# Mutational series of a minibinder against a Thalassobaculum PAS domain-containing protein

The target was a PAS domain-containing protein from Thalassobaculum.

Target sequence: MQIPLDGWWQIDESNALRSGELRRLLAMWVRRRVGTGVPAREAFTAEEFMGFGGRVVLLDVEPDPFRLRFRLLGTRVTLAVGRDATGSYLDEVYEPVYWNRLRQHFRRVIDERRPLRMFGNMAHSRKPHVAAESIDMPLAGPDGSVAMILQGFDFEDAY

Starting binder sequence: SEDDEIAKIAIIAYYKYGLPFKKKEHKENELKALEELKEKVKNEEIKEELEYVIEKLKEAIAED

Predicted complex (target, then binder):
Amino acid sequence: MQIPLDGWWQIDESNALRSGELRRLLAMWVRRRVGTGVPAREAFTAEEFMGFGGRVVLLDVEPDPFRLRFRLLGTRVTLAVGRDATGSYLDEVYEPVYWNRLRQHFRRVIDERRPLRMFGNMAHSRKPHVAAESIDMPLAGPDGSVAMILQGFDFEDAY
Amino acid sequence: SEDDEIAKIAIIAYYKYGLPFKKKEHKENELKALEELKEKVKNEEIKEELEYVIEKLKEAIAED
């Protein structure tokens, strides 16, 4: 494997989303904040996620030991990967070094209780000026702790 | 086209989810899906990027 891990994704604490769809998703999350500043999963309907048509992933947070599990993959994600990964753990899908990177990012989202943008240049592609981005947003469980992560992802429109 | 939209997601999944860093079984499954998708994509720029992603994934599988 010759692809450098450390250049793959970057975190943008300013959440300067380029995608209009991801800005809409983030705005929805912001509007649904209550109490602790983190919306409950129940603040959202399935229809609202369908409005983002397969560009949404929900992850379950399991705290001890720490694991993330695919709870819901949007239809387009499922078709793109050729299988429904629902129920799989990220540590079972990825090699340990990459899982450790993802874990660090998601722990930040959980611990800081706020959305974080990830972005990557397509530096390993024929179009290095195009960015892929995601917004990873915590959702609260019944006790107010972060129980799920809502991910939206998109391409900068270069096609 | 819907296939073009799915292909954008597959390209994003390559970069967003670190497809080359997945365990071999998962890389092989996703390669099959990418090759099937390539045959359906209509936008030439998306198709070219998908072809590049497929080639890089084949290289990653061969190194396992």

All structures and outcomes came from structure prediction, and binding was never measured.

## Trial 1: I9V/G18S/K22N

The I9V/G18S/K22N variant ranked worse than its parent, the starting design. In the parent, binder Ile9 in helix 1 lay against target Arg55, Arg76, Val77 and Ala80. In the following loop, Gly18 grazed target Tyr94 and Tyr98, and Lys22 contacted target Val93 and Tyr94. The variant could not be placed reliably, and no single mutation could be blamed.

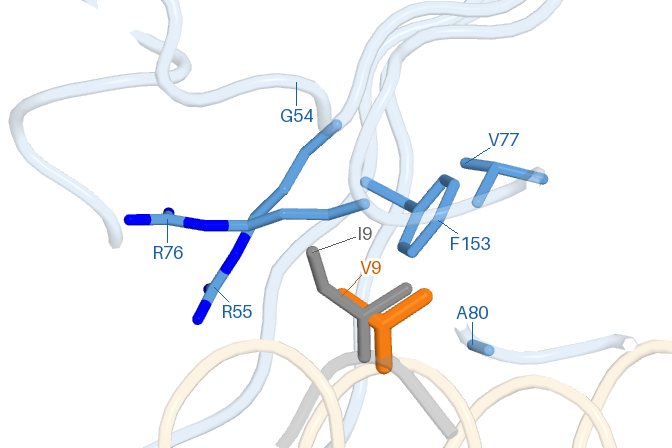
I9V, with the old side chain in gray, the new one in orange, and target residues including Arg55, Arg76 and Ala80 in blue. Dashes in these pictures mark polar contacts in a single prediction; the text follows the consensus of the predictions, so the two can differ.

## Trial 2: I6Y

I6Y reduced predicted binding. Binder Ile6 had rested on a target helix at Arg76, Leu79 and Ala80. Tyrosine may have been too bulky there, although the model gave no dependable arrangement in which to check this.

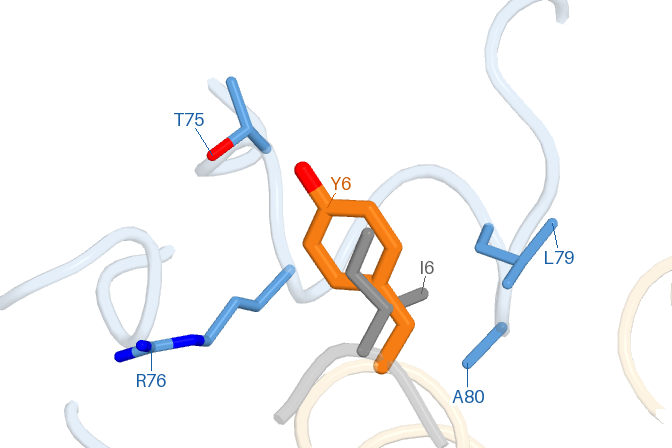
I6Y beside target Arg76, Leu79 and Ala80.

## Trial 3: I12N

The calculation disfavored I12N. Binder Ile12 in helix 1 had contacted target Ala132, Phe153, Asp154 and Phe155. The variant's placement was uncertain, but a polar amide probably suited this largely nonpolar surface poorly.

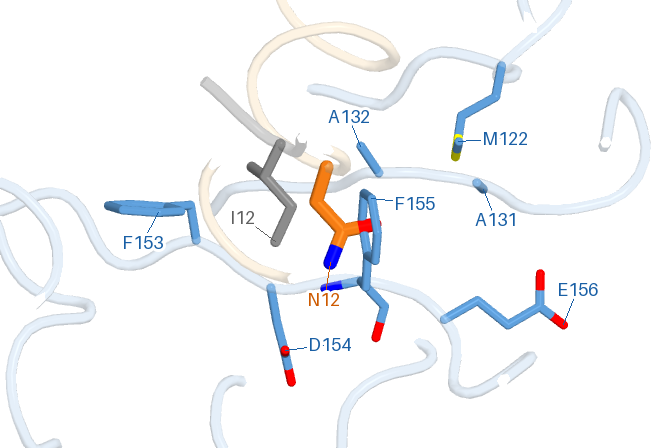
I12N laid onto the parent's pose, near target Ala132, Phe153 and Phe155.

## Trial 4: Y52F

Y52F left predicted binding essentially unchanged and was not retained. Binder Tyr52 in helix 3 had lain along target His124, Ser125 and Arg126, hydrogen bonding to the His124 backbone. Phenylalanine merely touched His124, while binder Tyr17 gained contact with target Leu102. The hydroxyl therefore appeared dispensable.

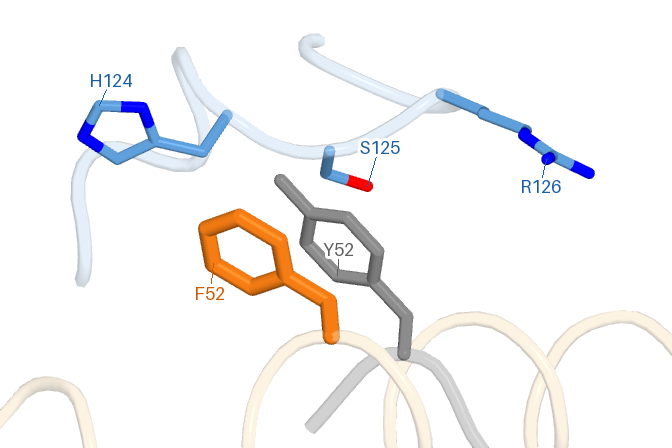
Y52F beside target His124, Ser125 and Arg126.

## Trial 5: F21V/E30F/I46M

Together, F21V/E30F/I46M were expected to reduce affinity. Binder loop residue Phe21 had contacted target Met1, Ile3 and Tyr98 and shared a backbone hydrogen bond with Glu95. Binder Glu30 had touched target Val81, and binder Ile46 target Tyr159. No reliable complex emerged, and the individual effects remained unresolved.

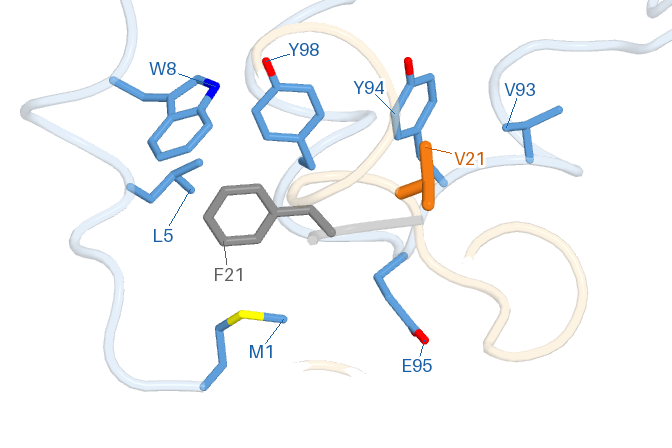
F21V laid onto the parent's pose, near target Met1, Glu95 and Tyr98.

## Trial 6: I12V/K16M/Y17F

I12V/K16M/Y17F improved predicted binding, and the variant became the parent. Binder Val12 kept only Phe155 among its former target partners. Binder Lys16 had made a hydrogen bond to target Ser134 and a salt bridge with Asp136; methionine gave these up, stayed against Trp9, and reached Met118, Phe119, Ala132 and Glu133. Binder Phe17 lost the tyrosine's hydrogen bond to target Gln151 but kept its Phe153 contact and its backbone hydrogen bond to Tyr94.

Nonpolar packing may have outweighed the lost polar bonds, which are costly to strip of water, but the trial isolated none of the mutations.

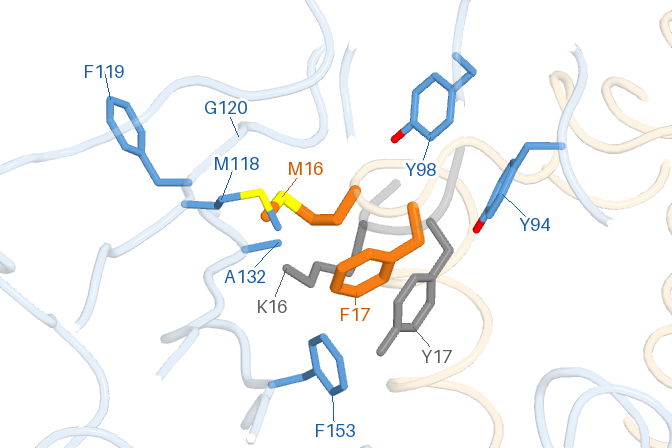
K16M and Y17F among target Tyr94, Tyr98, Met118, Ala132 and Phe153.

## Trial 7: E2D/G18L/K23V

With E2D/G18L/K23V, the design ranked worse. The shorter binder Asp2 lost the salt bridge to target Arg76, and binder Leu18 only brushed target Tyr94. Binder Val23 preserved the backbone pairing with target Val93 but lost the lysine's hydrogen bond to the Asp91 backbone and its contacts with Glu92, Tyr94 and Glu95. Contacts with target Trp8 also disappeared. Any of these losses could have contributed.

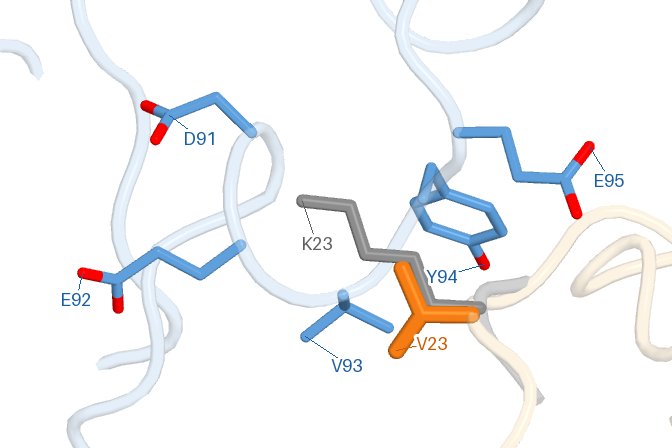
K23V alongside target Asp91 through Glu95.

## Trial 8: P20M

The calculation was about neutral toward P20M, so the parent was kept. Binder loop residue Pro20 had touched target Met1 and Trp8. Methionine retained only Trp8, while binder Ile11 gained target Phe155, suggesting that proline was not essential.

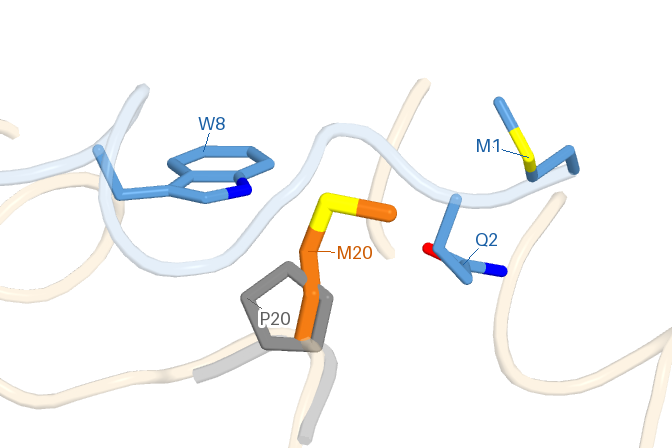
P20M near target Met1, Gln2 and Trp8.

## Trial 9: Y15E

Predicted binding fell sharply with Y15E. Binder Tyr15 in helix 1 had lain against target Met122, His124 and Ser125. Glutamate instead contacted Ser125 and Arg126, hydrogen bonding to the latter's backbone. The binder shifted, and its Glu48 lost a salt bridge to target Arg126. The new hydrogen bond apparently could not replace the ring's packing.

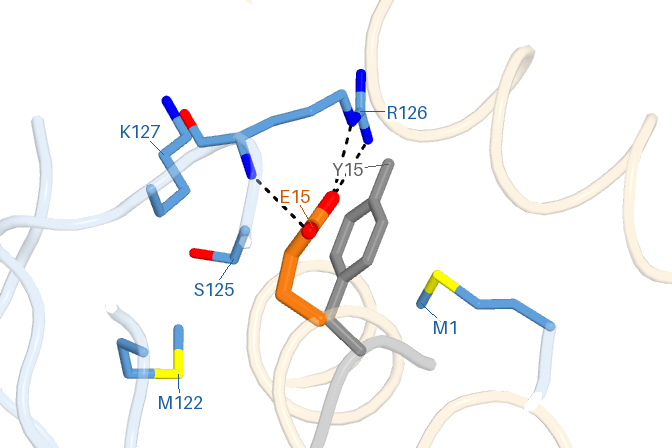
Y15E with the parent laid onto the new pose, near target Met122, Ser125 and Arg126.

## Trial 10: E30A

E30A was strongly disfavored by the calculation. Binder Glu30 in helix 2 had touched target Val81, whereas alanine made no lasting contact. The binder moved, separating its Ile9 from target Ala80 and its Met16 from target Ala132. Glu30 may have helped set the orientation, since its modest contact hardly explained so large an effect.

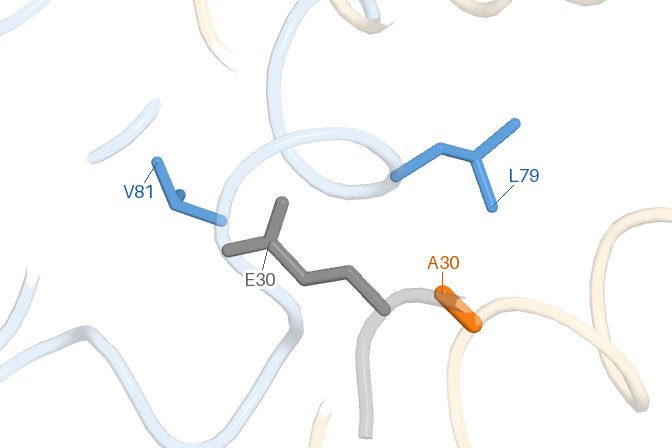
E30A near target Leu79 and Val81.

## Trial 11: H26F

H26F was expected to enhance affinity and was carried forward. Both rings at this helix 2 position contacted target Val93. Elsewhere, binder Ile9 gained target Phe155, while helix 3 lost contacts with target His124 and Met1. The more hydrophobic phenyl ring plausibly made a better partner for valine.

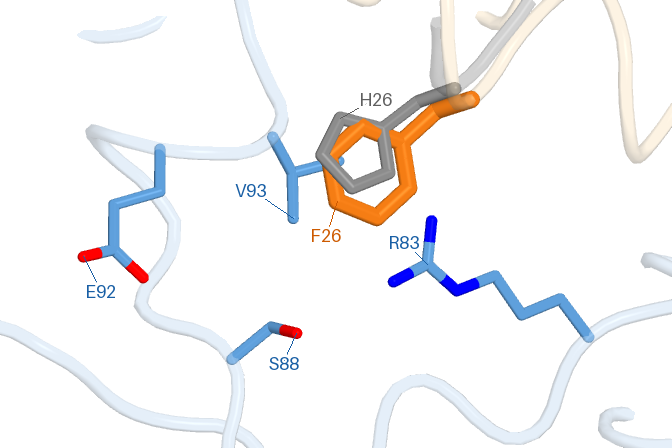
H26F near target Arg83, Ser88, Glu92 and Val93.

## Trial 12: F26N

F26N ranked far worse than the new parent. Binder Asn26 still touched target Val93 and added a hydrogen bond to its backbone, but binder Lys8, Ile9 and Ala10 lost target Tyr159, Phe155 and Ala80, respectively. Taken with the histidine result, this suggested that nonpolar surface mattered more here than hydrogen bonding.

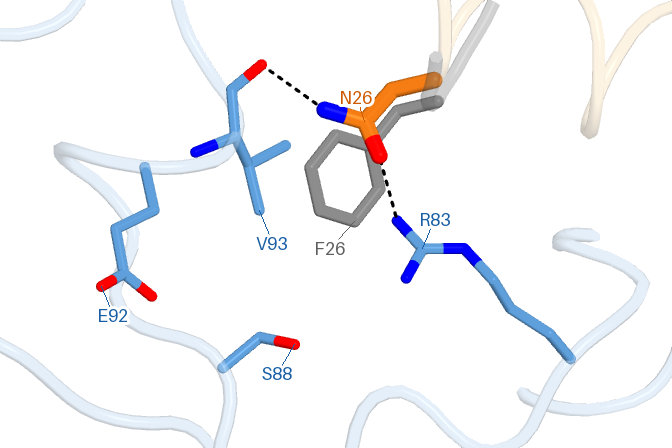
F26N near target Arg83, Ser88, Glu92 and Val93.

## Trial 13: I6A

Predicted binding was reduced by I6A. Binder Ile6 had spanned target Leu79 and Ala80, but alanine reached only Leu79. Binder Glu2 lost its salt bridge to target Arg76, although binder Glu5 gained one to target Arg55. As tyrosine had also been disfavored, the site seemed to prefer a medium-sized aliphatic group.

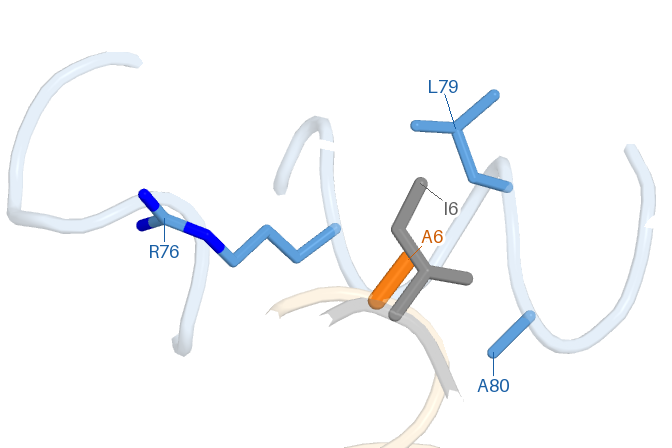
I6A beside target Arg76, Leu79 and Ala80.

## Trial 14: F17T

The F17T variant ranked worse. Binder Thr17 kept the contact with target Phe153 and the backbone hydrogen bond to Tyr94, adding another to Tyr98. However, binder Ile9 lost target Phe155, and binder Tyr15 lost target His124. Threonine probably filled the space beside Phe153 less well than an aromatic ring.

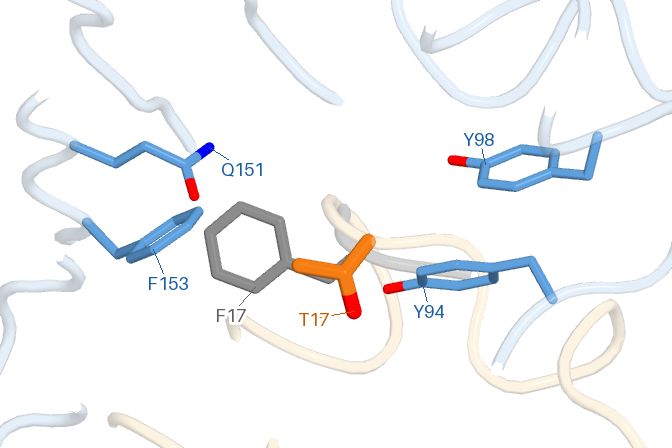
F17T among target Tyr94, Tyr98, Gln151 and Phe153.

## Trial 15: M16F

The calculation favored M16F, which passed into the parent. Binder Met16 had by then contacted only target Ala132 and Glu133. Phenylalanine kept both and added Trp9, Met118, Phe119, Ser134 and Phe153. Its larger, rigid ring likely filled this mostly hydrophobic site more completely.

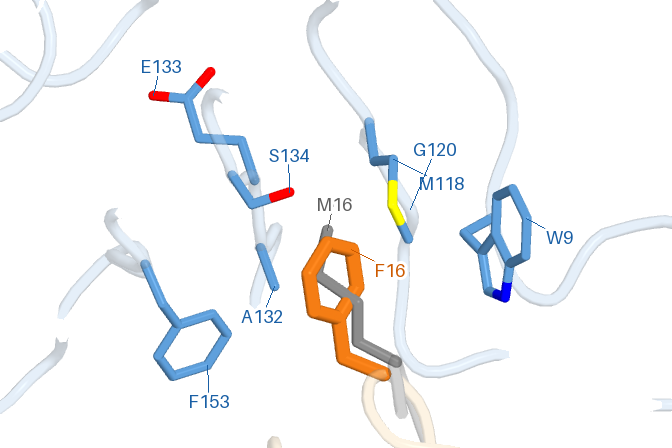
M16F among target Trp9, Met118, Ala132, Ser134 and Phe153.

## Trial 16: G18W

G18W was expected to reduce affinity. The backbone of binder Gly18 had hydrogen bonded to target Tyr98. Tryptophan exchanged that bond for packing against Trp8, Tyr94 and Tyr98, while binder Phe16 lost target Met118 and Ser134, and binder Pro20 lost target Trp8. The added bulk may have unseated its neighbors.

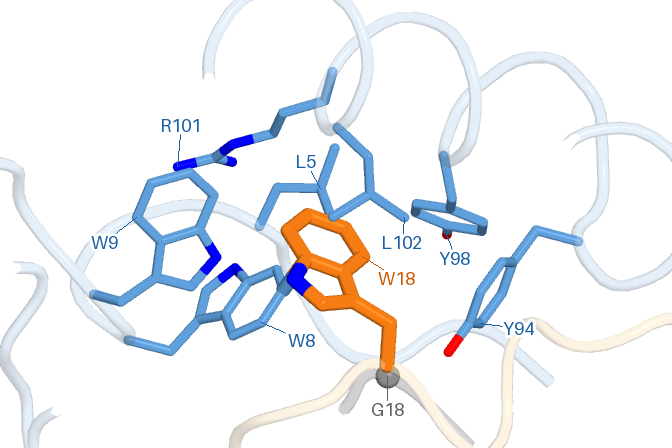
G18W near target Trp8, Trp9, Tyr94 and Tyr98.

## Trial 17: Y14F/Y15E/F26M

Y14F/Y15E/F26M greatly reduced predicted binding. Binder residue 14 remained marginal to target Trp8, and binder Met26 kept target Val93 while trading Asp84 for Arg83. Binder Glu15 retained the tyrosine's partners and added hydrogen bonds to the backbone of target Ala123, His124 and Ser125, but binder Glu2 lost its salt bridge. The earlier Y15E result made that mutation a likely contributor, though it was not isolated here.

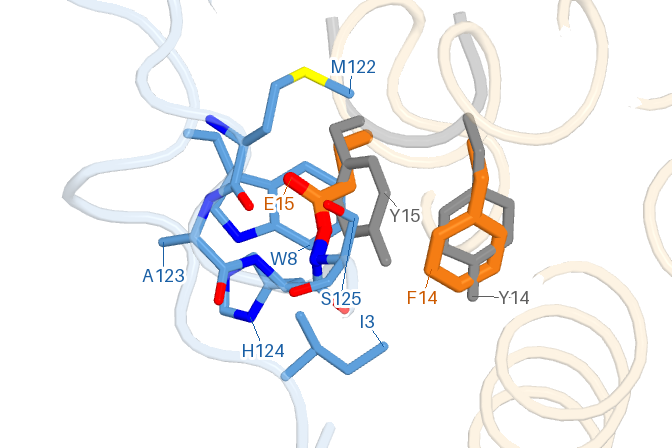
Y15E and Y14F near target Trp8, Met122, His124 and Ser125.

## Final design

The best design came from trial 15. It carried I12V/K16F/Y17F/H26F and ranked far better than the start, with a confidently predicted interface.

Final binder sequence: SEDDEIAKIAIVAYYFFGLPFKKKEFKENELKALEELKEKVKNEEIKEELEYVIEKLKEAIAED

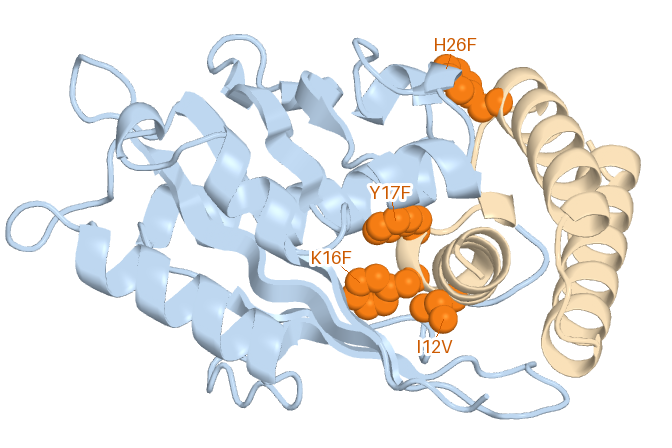
The final complex, with the target in pale blue, the binder in pale orange, and side chains that differ from the start as orange spheres.

## What the predictions favored

The predictions favored a hydrophobic face on binder helix 1. This meant phenylalanine at position 16 against the target strands and Trp9, and aromatic rings at 15 and 17 against target Met122 and Phe153, respectively. Isoleucine suited position 6, and isoleucine or valine position 12. In helix 2, the preference was for Phe26 against target Val93 and Glu30 near target Val81.

Binder Gly18 was best left alone, although only tryptophan was tested singly. Binder Glu2, Ile9, Phe21, Lys22 and Lys23 supplied further contacts but were changed only in disfavored combinations, so their individual needs remained uncertain. Positions 20 and 52 tolerated the substitutions tried.

The changes to avoid were added bulk at 6 or 18, truncation at 6 or 30, and smaller polar or charged side chains at 12, 15, 17 or 26, even where these formed new hydrogen bonds.